# Interface edits in a minibinder against rubrerythrin

The starting design was a 94-residue minibinder that set its first two helices and nearby loops against a helical face of rubrerythrin from Desulfovibrionaceae. All structures and binding outcomes were computed, and none was measured.

Target sequence: MVTFFSANEVVELAMRIEQKGQAFYLLAADEAKDPAAKEFFDFFAEEESKHELFFRGMRDRLGNIEIPPGSDYEEYTQYVMALVDSHDVFNFDYTAAFKEEDFTFEDAVRAAMRFEKDTILLFTELKRMVPETEQKFVEECIDEERGHLRLLAQKLRD

Starting binder: KFFDAEDLDAAYRVLRRMKSKKSKRKFAKNYLRVLFDGGADADERASAAEILEALAADPDGVDELADALEEVDSSDRAALREIVRRFLRRHRRR

This is the structural model for those sequences.
Amino acid sequence: MVTFFSANEVVELAMRIEQKGQAFYLLAADEAKDPAAKEFFDFFAEEESKHELFFRGMRDRLGNIEIPPGSDYEEYTQYVMALVDSHDVFNFDYTAAFKEEDFTFEDAVRAAMRFEKDTILLFTELKRMVPETEQKFVEECIDEERGHLRLLAQKLRD
Amino acid sequence: KFFDAEDLDAAYRVLRRMKSKKSKRKFAKNYLRVLFDGGADADERASAAEILEALAADPDGVDELADALEEVDSSDRAALREIVRRFLRRHRRR
């Protein structure tokens, strides 16, 4: 049996993802030996921090507003939960990966790209689950994540 | 909720791996913000407190947590800030 997502649960999920993404980027910066690589990952850590604070502010505005169910809610909820459960930020043990001598800067960038792609996919659905007045703000965050993916991909070509 | 047991375990693994004082301070600031957040519930604050205790147990962590505490805006949480300062002083003593 599938349960409702409240607006608070949706926004709290976004906050959780941003916080875990920030932890990854902080560790990636800490592990990097090259100062330019440290600065690169520090930039994304700061961006994730801004997004977390953004969603925390949204939670405060929304309070306990319930999201009404739509038609086919059970199938849609199953789909959203599959996106959450498969999100690589919850599944990739990057702390173990950083212990390995052969885990490179390129490997960290590729992991970051997986996190950004999974976040974009999930937030596209979460945007539809917040009140209309908040949807443009979620879309702005998604656009920033798309920009992050582009910057990460460019770094691999360098 | 916001911090489940797996999230806490992941945060502990990141903290144990971090070597840079600057990174530890930034990590500490994130959890201090949760303690000072007027919208955070009791579970969120308890989870943040656990991470901050783990940071304070790290030999370098008490100093970085103290520095982070002074960097975080906490104007309306003065009593809580003093509780955290007292906690940090206890961790520095034997």

On binder helix 1, Asp7, Arg13 and Arg17 formed salt bridges with target Lys20, Asp93 and Glu31, respectively. The following loop and Ser23 gathered around target Asp30, while helix 2 ran past target Leu26, Gln22 and Leu53.

## 1. R17G

After R17G, the binder was predicted to hold the target far more loosely than the baseline, here the starting design. Arg17 had paired with target Glu31 and rested against Lys99, whereas the mutant had no reliable pose. Glycine removes the side chain and may also have destabilized helix 1.

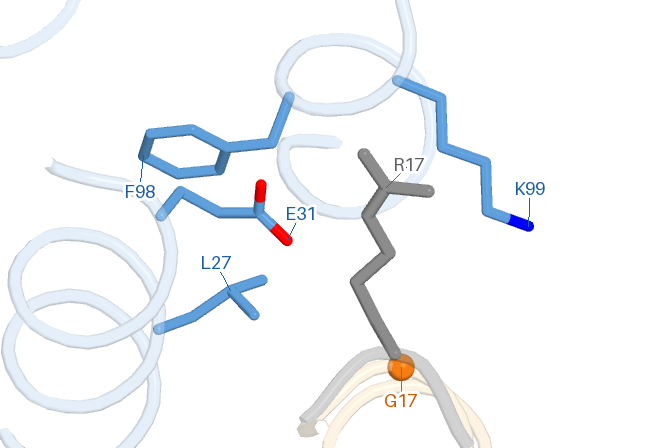
R17G near target Glu31 and Lys99, with the old side chain gray, the new one orange and target residues blue. The close-ups each come from a single predicted structure, whose polar contacts are dashed; the discussion ignores those that don't recur across predictions.

## 2. K26R

With K26R, predicted affinity decreased relative to the baseline. Lys26, on helix 2, had lain against target Leu26 and paired with Asp42. Arginine kept the charge, yet the mutant could not be placed confidently, leaving the loss unexplained.

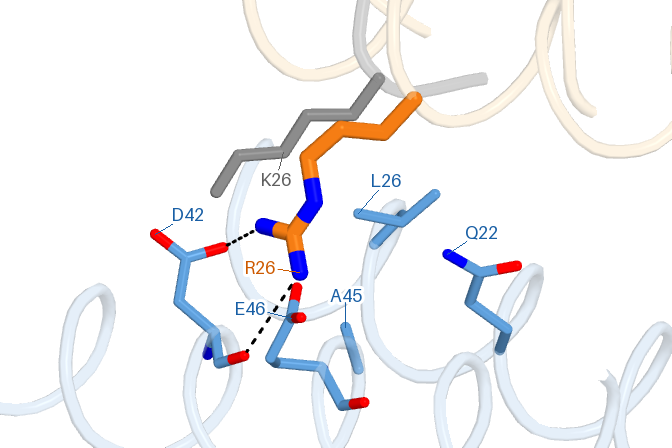
K26R beside target Leu26, Asp42 and Glu46.

## 3. F2W+S23E+A40E

The F2W+S23E+A40E mutant was predicted to bind far less tightly than the baseline. Binder Phe2 had touched target Arg16, Ser23 had hydrogen-bonded to target Asp30, and Ala40 had grazed target Arg59. No dependable pose emerged. Repulsion between the new Glu23 and target Asp30 was a plausible but unisolated cause.

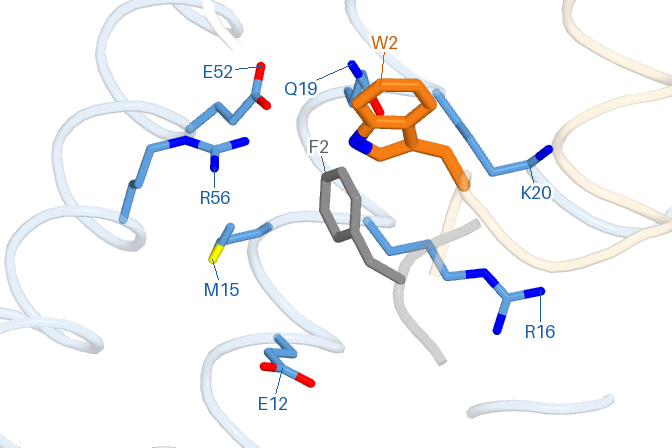
F2W overlaid on the earlier pose, near target Met15 and Arg16.

## 4. R17T

After R17T, the modelled binder held on about as tightly as the baseline, which was kept. Thr17 gave up the salt bridge to target Glu31 and leaned on target Leu27, while binder Lys19 took over the pairing. Arginine thus appeared replaceable here, although not by glycine.

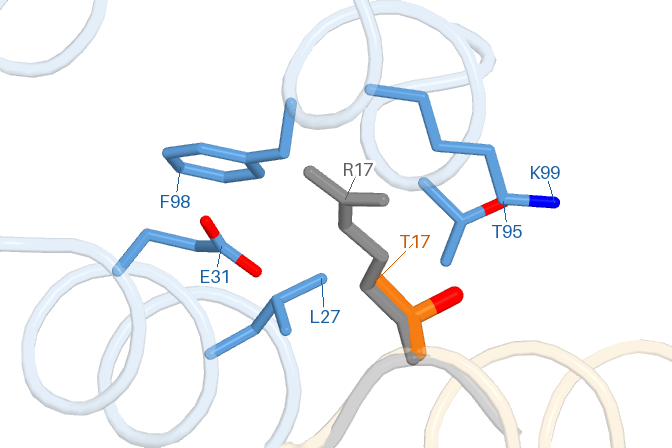
R17T among target Leu27, Glu31 and Lys99.

## 5. Y31R

With Y31R, computed affinity fell below the baseline. Tyr31, on helix 2, had rested against target Gln19, and the mutant's placement was uncertain. Losing the aromatic ring or adding a charge may have been responsible.

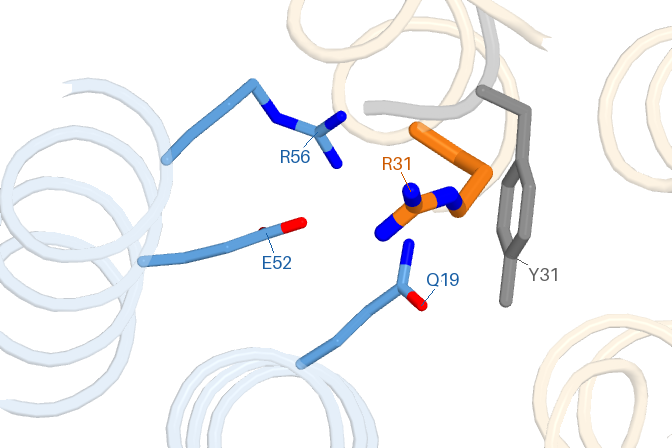
Y31R overlaid on the earlier pose, near target Gln19, Glu52 and Arg56.

## 6. F2Y+M18Q+E44S

The F2Y+M18Q+E44S mutant was expected to bind much less tightly than the baseline, and it lacked a credible pose. Loop residues Phe2 and Met18 had covered target Arg16 and Leu26/Asp30, respectively, while Glu44 on helix 3 had no steady partner. Making the loop residues more polar may have weakened their packing.

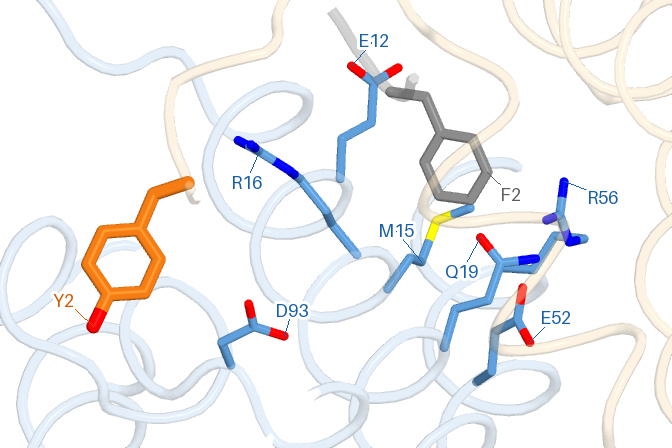
F2Y overlaid on the earlier pose, near target Arg16 and Gln19.

## 7. N30I

After N30I, the binder was predicted to grip the target more tightly than the baseline. On helix 2, Asn30 had hydrogen-bonded to target Gln22, whereas Ile30 nestled against both Gln19 and Gln22. Covering these glutamines with a nonpolar side chain apparently outweighed the lost bond. This mutant became the baseline.

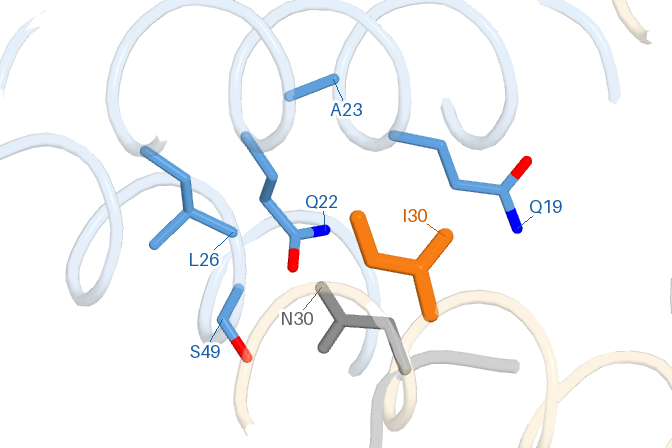
N30I beside target Gln19 and Gln22.

## 8. R33L+F36D

With R33L+F36D, predicted affinity rose above the baseline. On helix 2, Leu33 kept arginine's contact with target Leu53 but lost its polar links to Ser49 and Glu52. Binder Phe36 had lacked a steady partner, and both new residues made backbone hydrogen bonds with target Arg56. Aspartate plausibly suited that basic neighbor, though neither edit was tested alone. Both were carried forward.

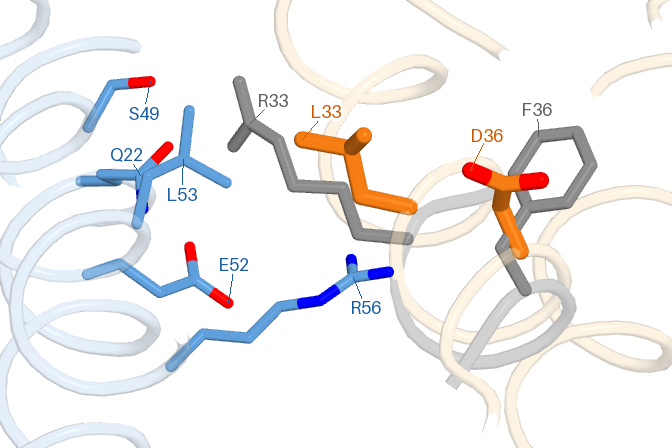
R33L+F36D near target Ser49, Glu52, Leu53 and Arg56.

## 9. V14E+D36Y+D37R

The V14E+D36Y+D37R mutant was computed to bind far less tightly than the baseline, with no trustworthy pose. Binder Val14 had touched target Tyr94, Asp36 had bonded to target Arg56, and Asp37 had paired with target Arg56 and Arg59. Charging a hydrophobic contact and turning an acidic patch positive could each have contributed.

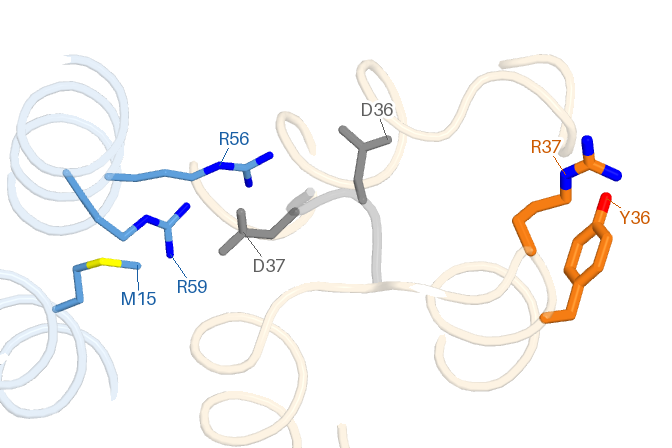
D36Y+D37R overlaid on the earlier pose, near target Arg56 and Arg59.

## 10. F2E+R13N+I30Y

After F2E+R13N+I30Y, the predicted hold was much looser than the baseline's. Phe2 had engaged target Arg16, Arg13 target Asp93 and Thr95, and Ile30 target Gln19 and Gln22. Without a reliable pose, lost packing, a lost salt bridge and crowding by tyrosine all remained possible causes.

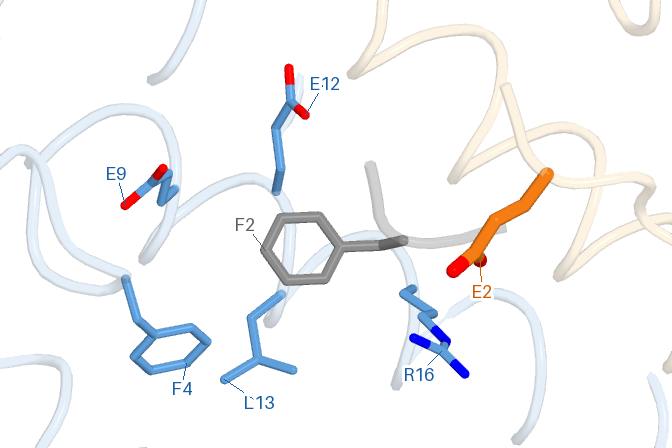
F2E overlaid on the earlier pose, near target Glu12, Leu13 and Arg16.

## 11. R13E+M18L+K26R

With R13E+M18L+K26R, modelled affinity decreased relative to the baseline. Position 13 switched its salt bridge from target Asp93 to Lys99. Leu18 kept target Leu27 and Asp30 but lost Leu26, and Arg26 paired with target Glu46 as well as Asp42. New salt bridges thus did not ensure a gain, and the decline agreed with that of K26R alone.

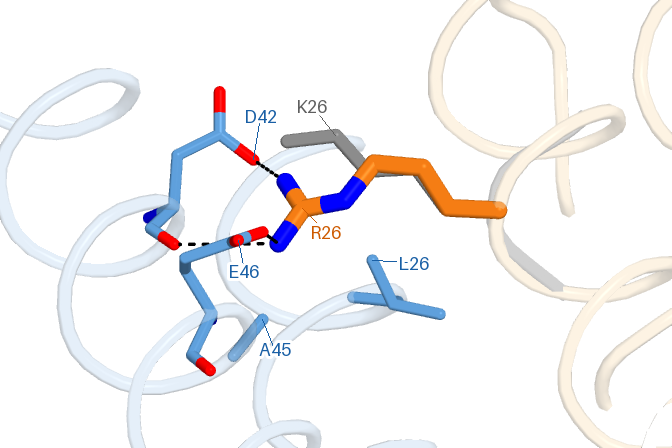
K26R among target Leu26, Asp42, Ala45 and Glu46.

## 12. D4F+R13E+K26R

The D4F+R13E+K26R mutant was predicted to bind far less tightly than the baseline. Phe4, replacing a loop aspartate with no steady partner, only brushed target Gln19. Arg26 again reached target Asp42 and Glu46, but Glu13 scarcely met target Lys99, and binder Ser23 lost its hydrogen bond to target Asp30. Weaker polar anchoring may have explained the drop.

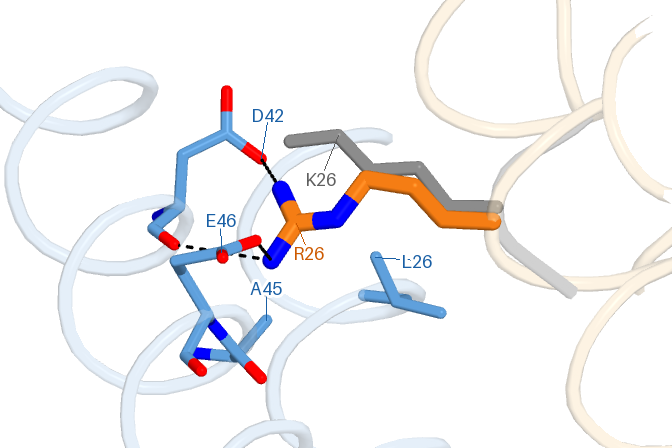
K26R near target Leu26, Asp42 and Glu46.

## 13. M18L+K29R+L33R

After M18L+K29R+L33R, the binder was expected to hold on more tightly than the baseline. On helix 2, Lys29 had made no steady contact, whereas Arg29 paired with target Glu46. Restored Arg33 regained target Ser49 and Glu52, and Leu18 kept target Leu27 and Asp30. The arginines plausibly complemented this acidic stretch, although no edit was isolated. All three entered the baseline.

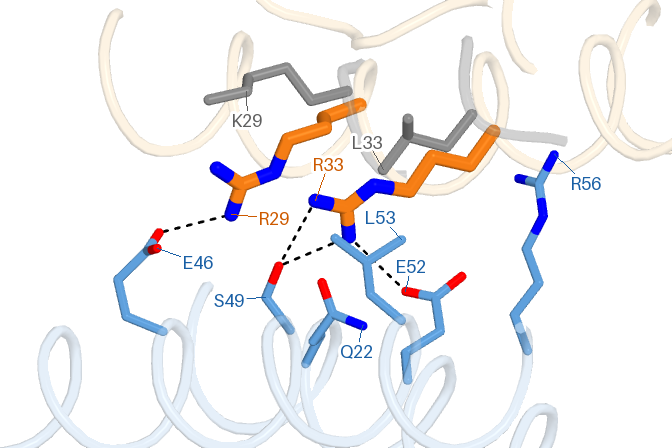
K29R+L33R near target Glu46, Ser49 and Glu52.

## 14. R17M

With R17M, predicted affinity roughly matched the baseline, which was retained. Met17 gave up the salt bridge to target Glu31 and lay across Leu27, Thr95, Phe98 and Lys99. Broader nonpolar contact seemed to compensate for the lost charge.

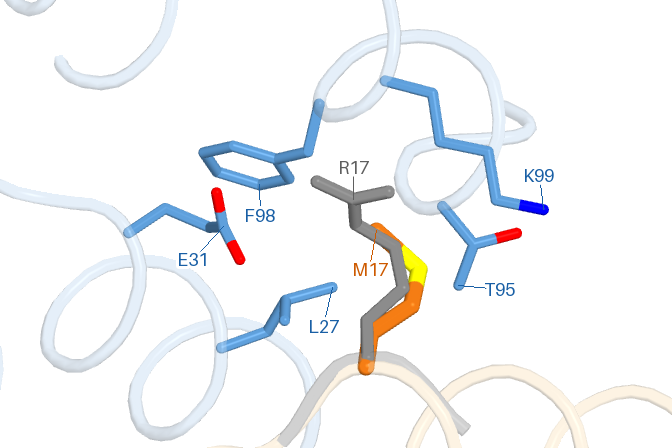
R17M among target Leu27, Thr95, Phe98 and Lys99.

## 15. S23M+K26D

The S23M+K26D mutant was modelled as binding far less tightly than the baseline, and its pose was unresolved. Methionine lacked the hydroxyl that Ser23 had offered target Asp30. Aspartate reversed the charge that Lys26 had presented to target Asp42 and Glu46. Either could have unseated helix 2.

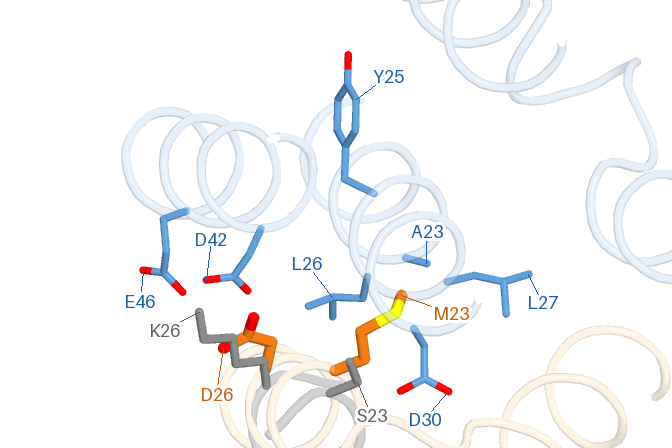
S23M+K26D overlaid on the earlier pose, near target Asp30, Asp42 and Glu46.

## 16. R13G+S23A

After R13G+S23A, the computed hold was looser than the baseline's. Gly13 lost the links to target Asp93 and Thr95, merely grazing the latter. Ala23 still touched target Asp30 but no longer hydrogen-bonded to it. The missing polar bonds probably mattered, though their shares were unknown.

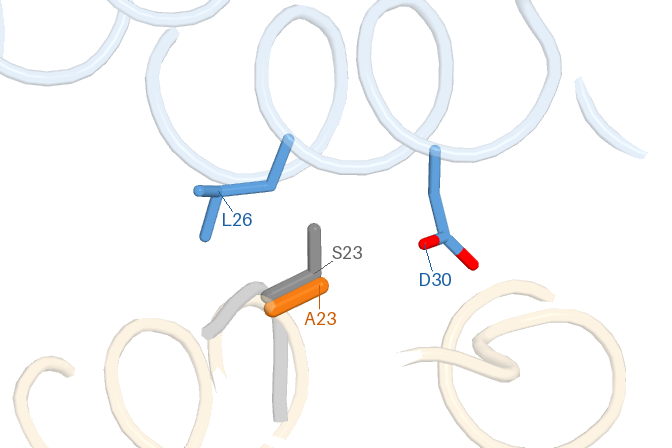
S23A beside target Leu26 and Asp30.

## 17. R17V+K26Q+F27G

With R17V+K26Q+F27G, predicted affinity fell far below the baseline. Val17 touched target Thr95 instead of Glu31 and Lys99, Gln26 lost the salt bridges to target Asp42 and Glu46, and Gly27 hardly reached target Leu26. The binder shifted, separating Phe2 and Asp7 from target Arg16 and Lys20. Lost charge and aromatic bulk may have acted together.

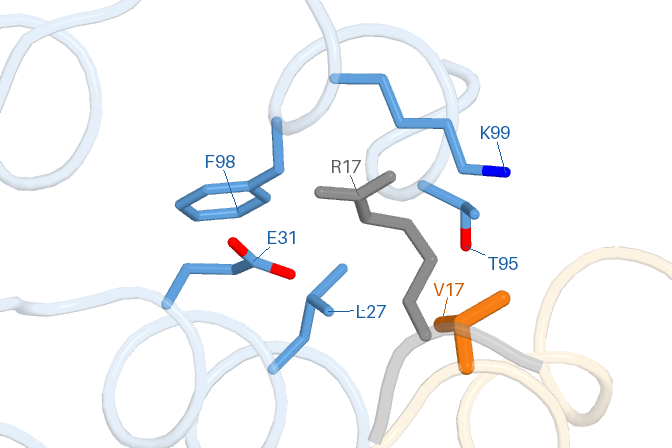
R17V near target Glu31, Thr95 and Lys99.

## The best design

Mutant 13 was the best overall and was predicted to bind far more tightly than the start, with a confidently modelled interface. Its net edits were M18L+K29R+N30I+F36D, position 33 having returned to arginine.

Final binder: KFFDAEDLDAAYRVLRRLKSKKSKRKFARIYLRVLDDGGADADERASAAEILEALAADPDGVDELADALEEVDSSDRAALREIVRRFLRRHRRR

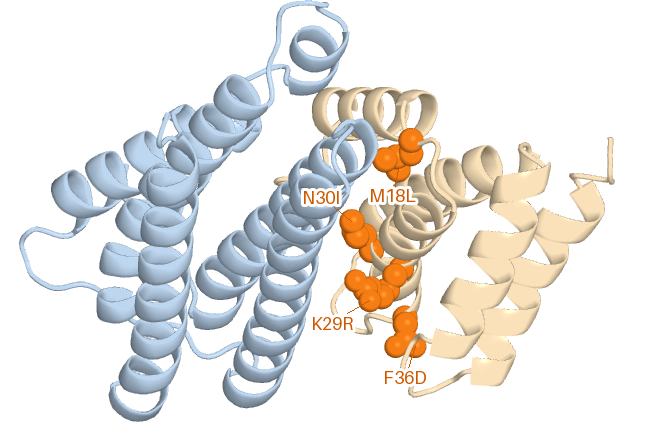
The final complex, with the target pale blue, the binder pale orange and side chains that differ from the start as orange spheres.

## What the target wants from a binder

The predictions favored nonpolar packing flanked by complementary charges. For packing, they favored binder Ile30 against target Gln19 and Gln22, alongside Phe27 on target Leu26, Leu18 on target Leu27, Val14 on target Tyr94 and Phe2 on target Arg16.

Basic side chains suited binder positions 26, 29 and 33, facing target Asp42, Glu46 and Glu52, and position 13, facing target Asp93. Acidic ones suited positions 36 and 37, near target Arg56 and Arg59, while a small hydrogen-bond donor suited position 23, beside target Asp30. Most of these preferences rested on combined edits.

Single edits showed that binder position 17 tolerated threonine or methionine, and argued against glycine there, or arginine at 26 or 31. Combined edits suggested also avoiding reversed charges at salt bridges, polar replacements for packing residues, and loss of the binder's Ser23 hydroxyl.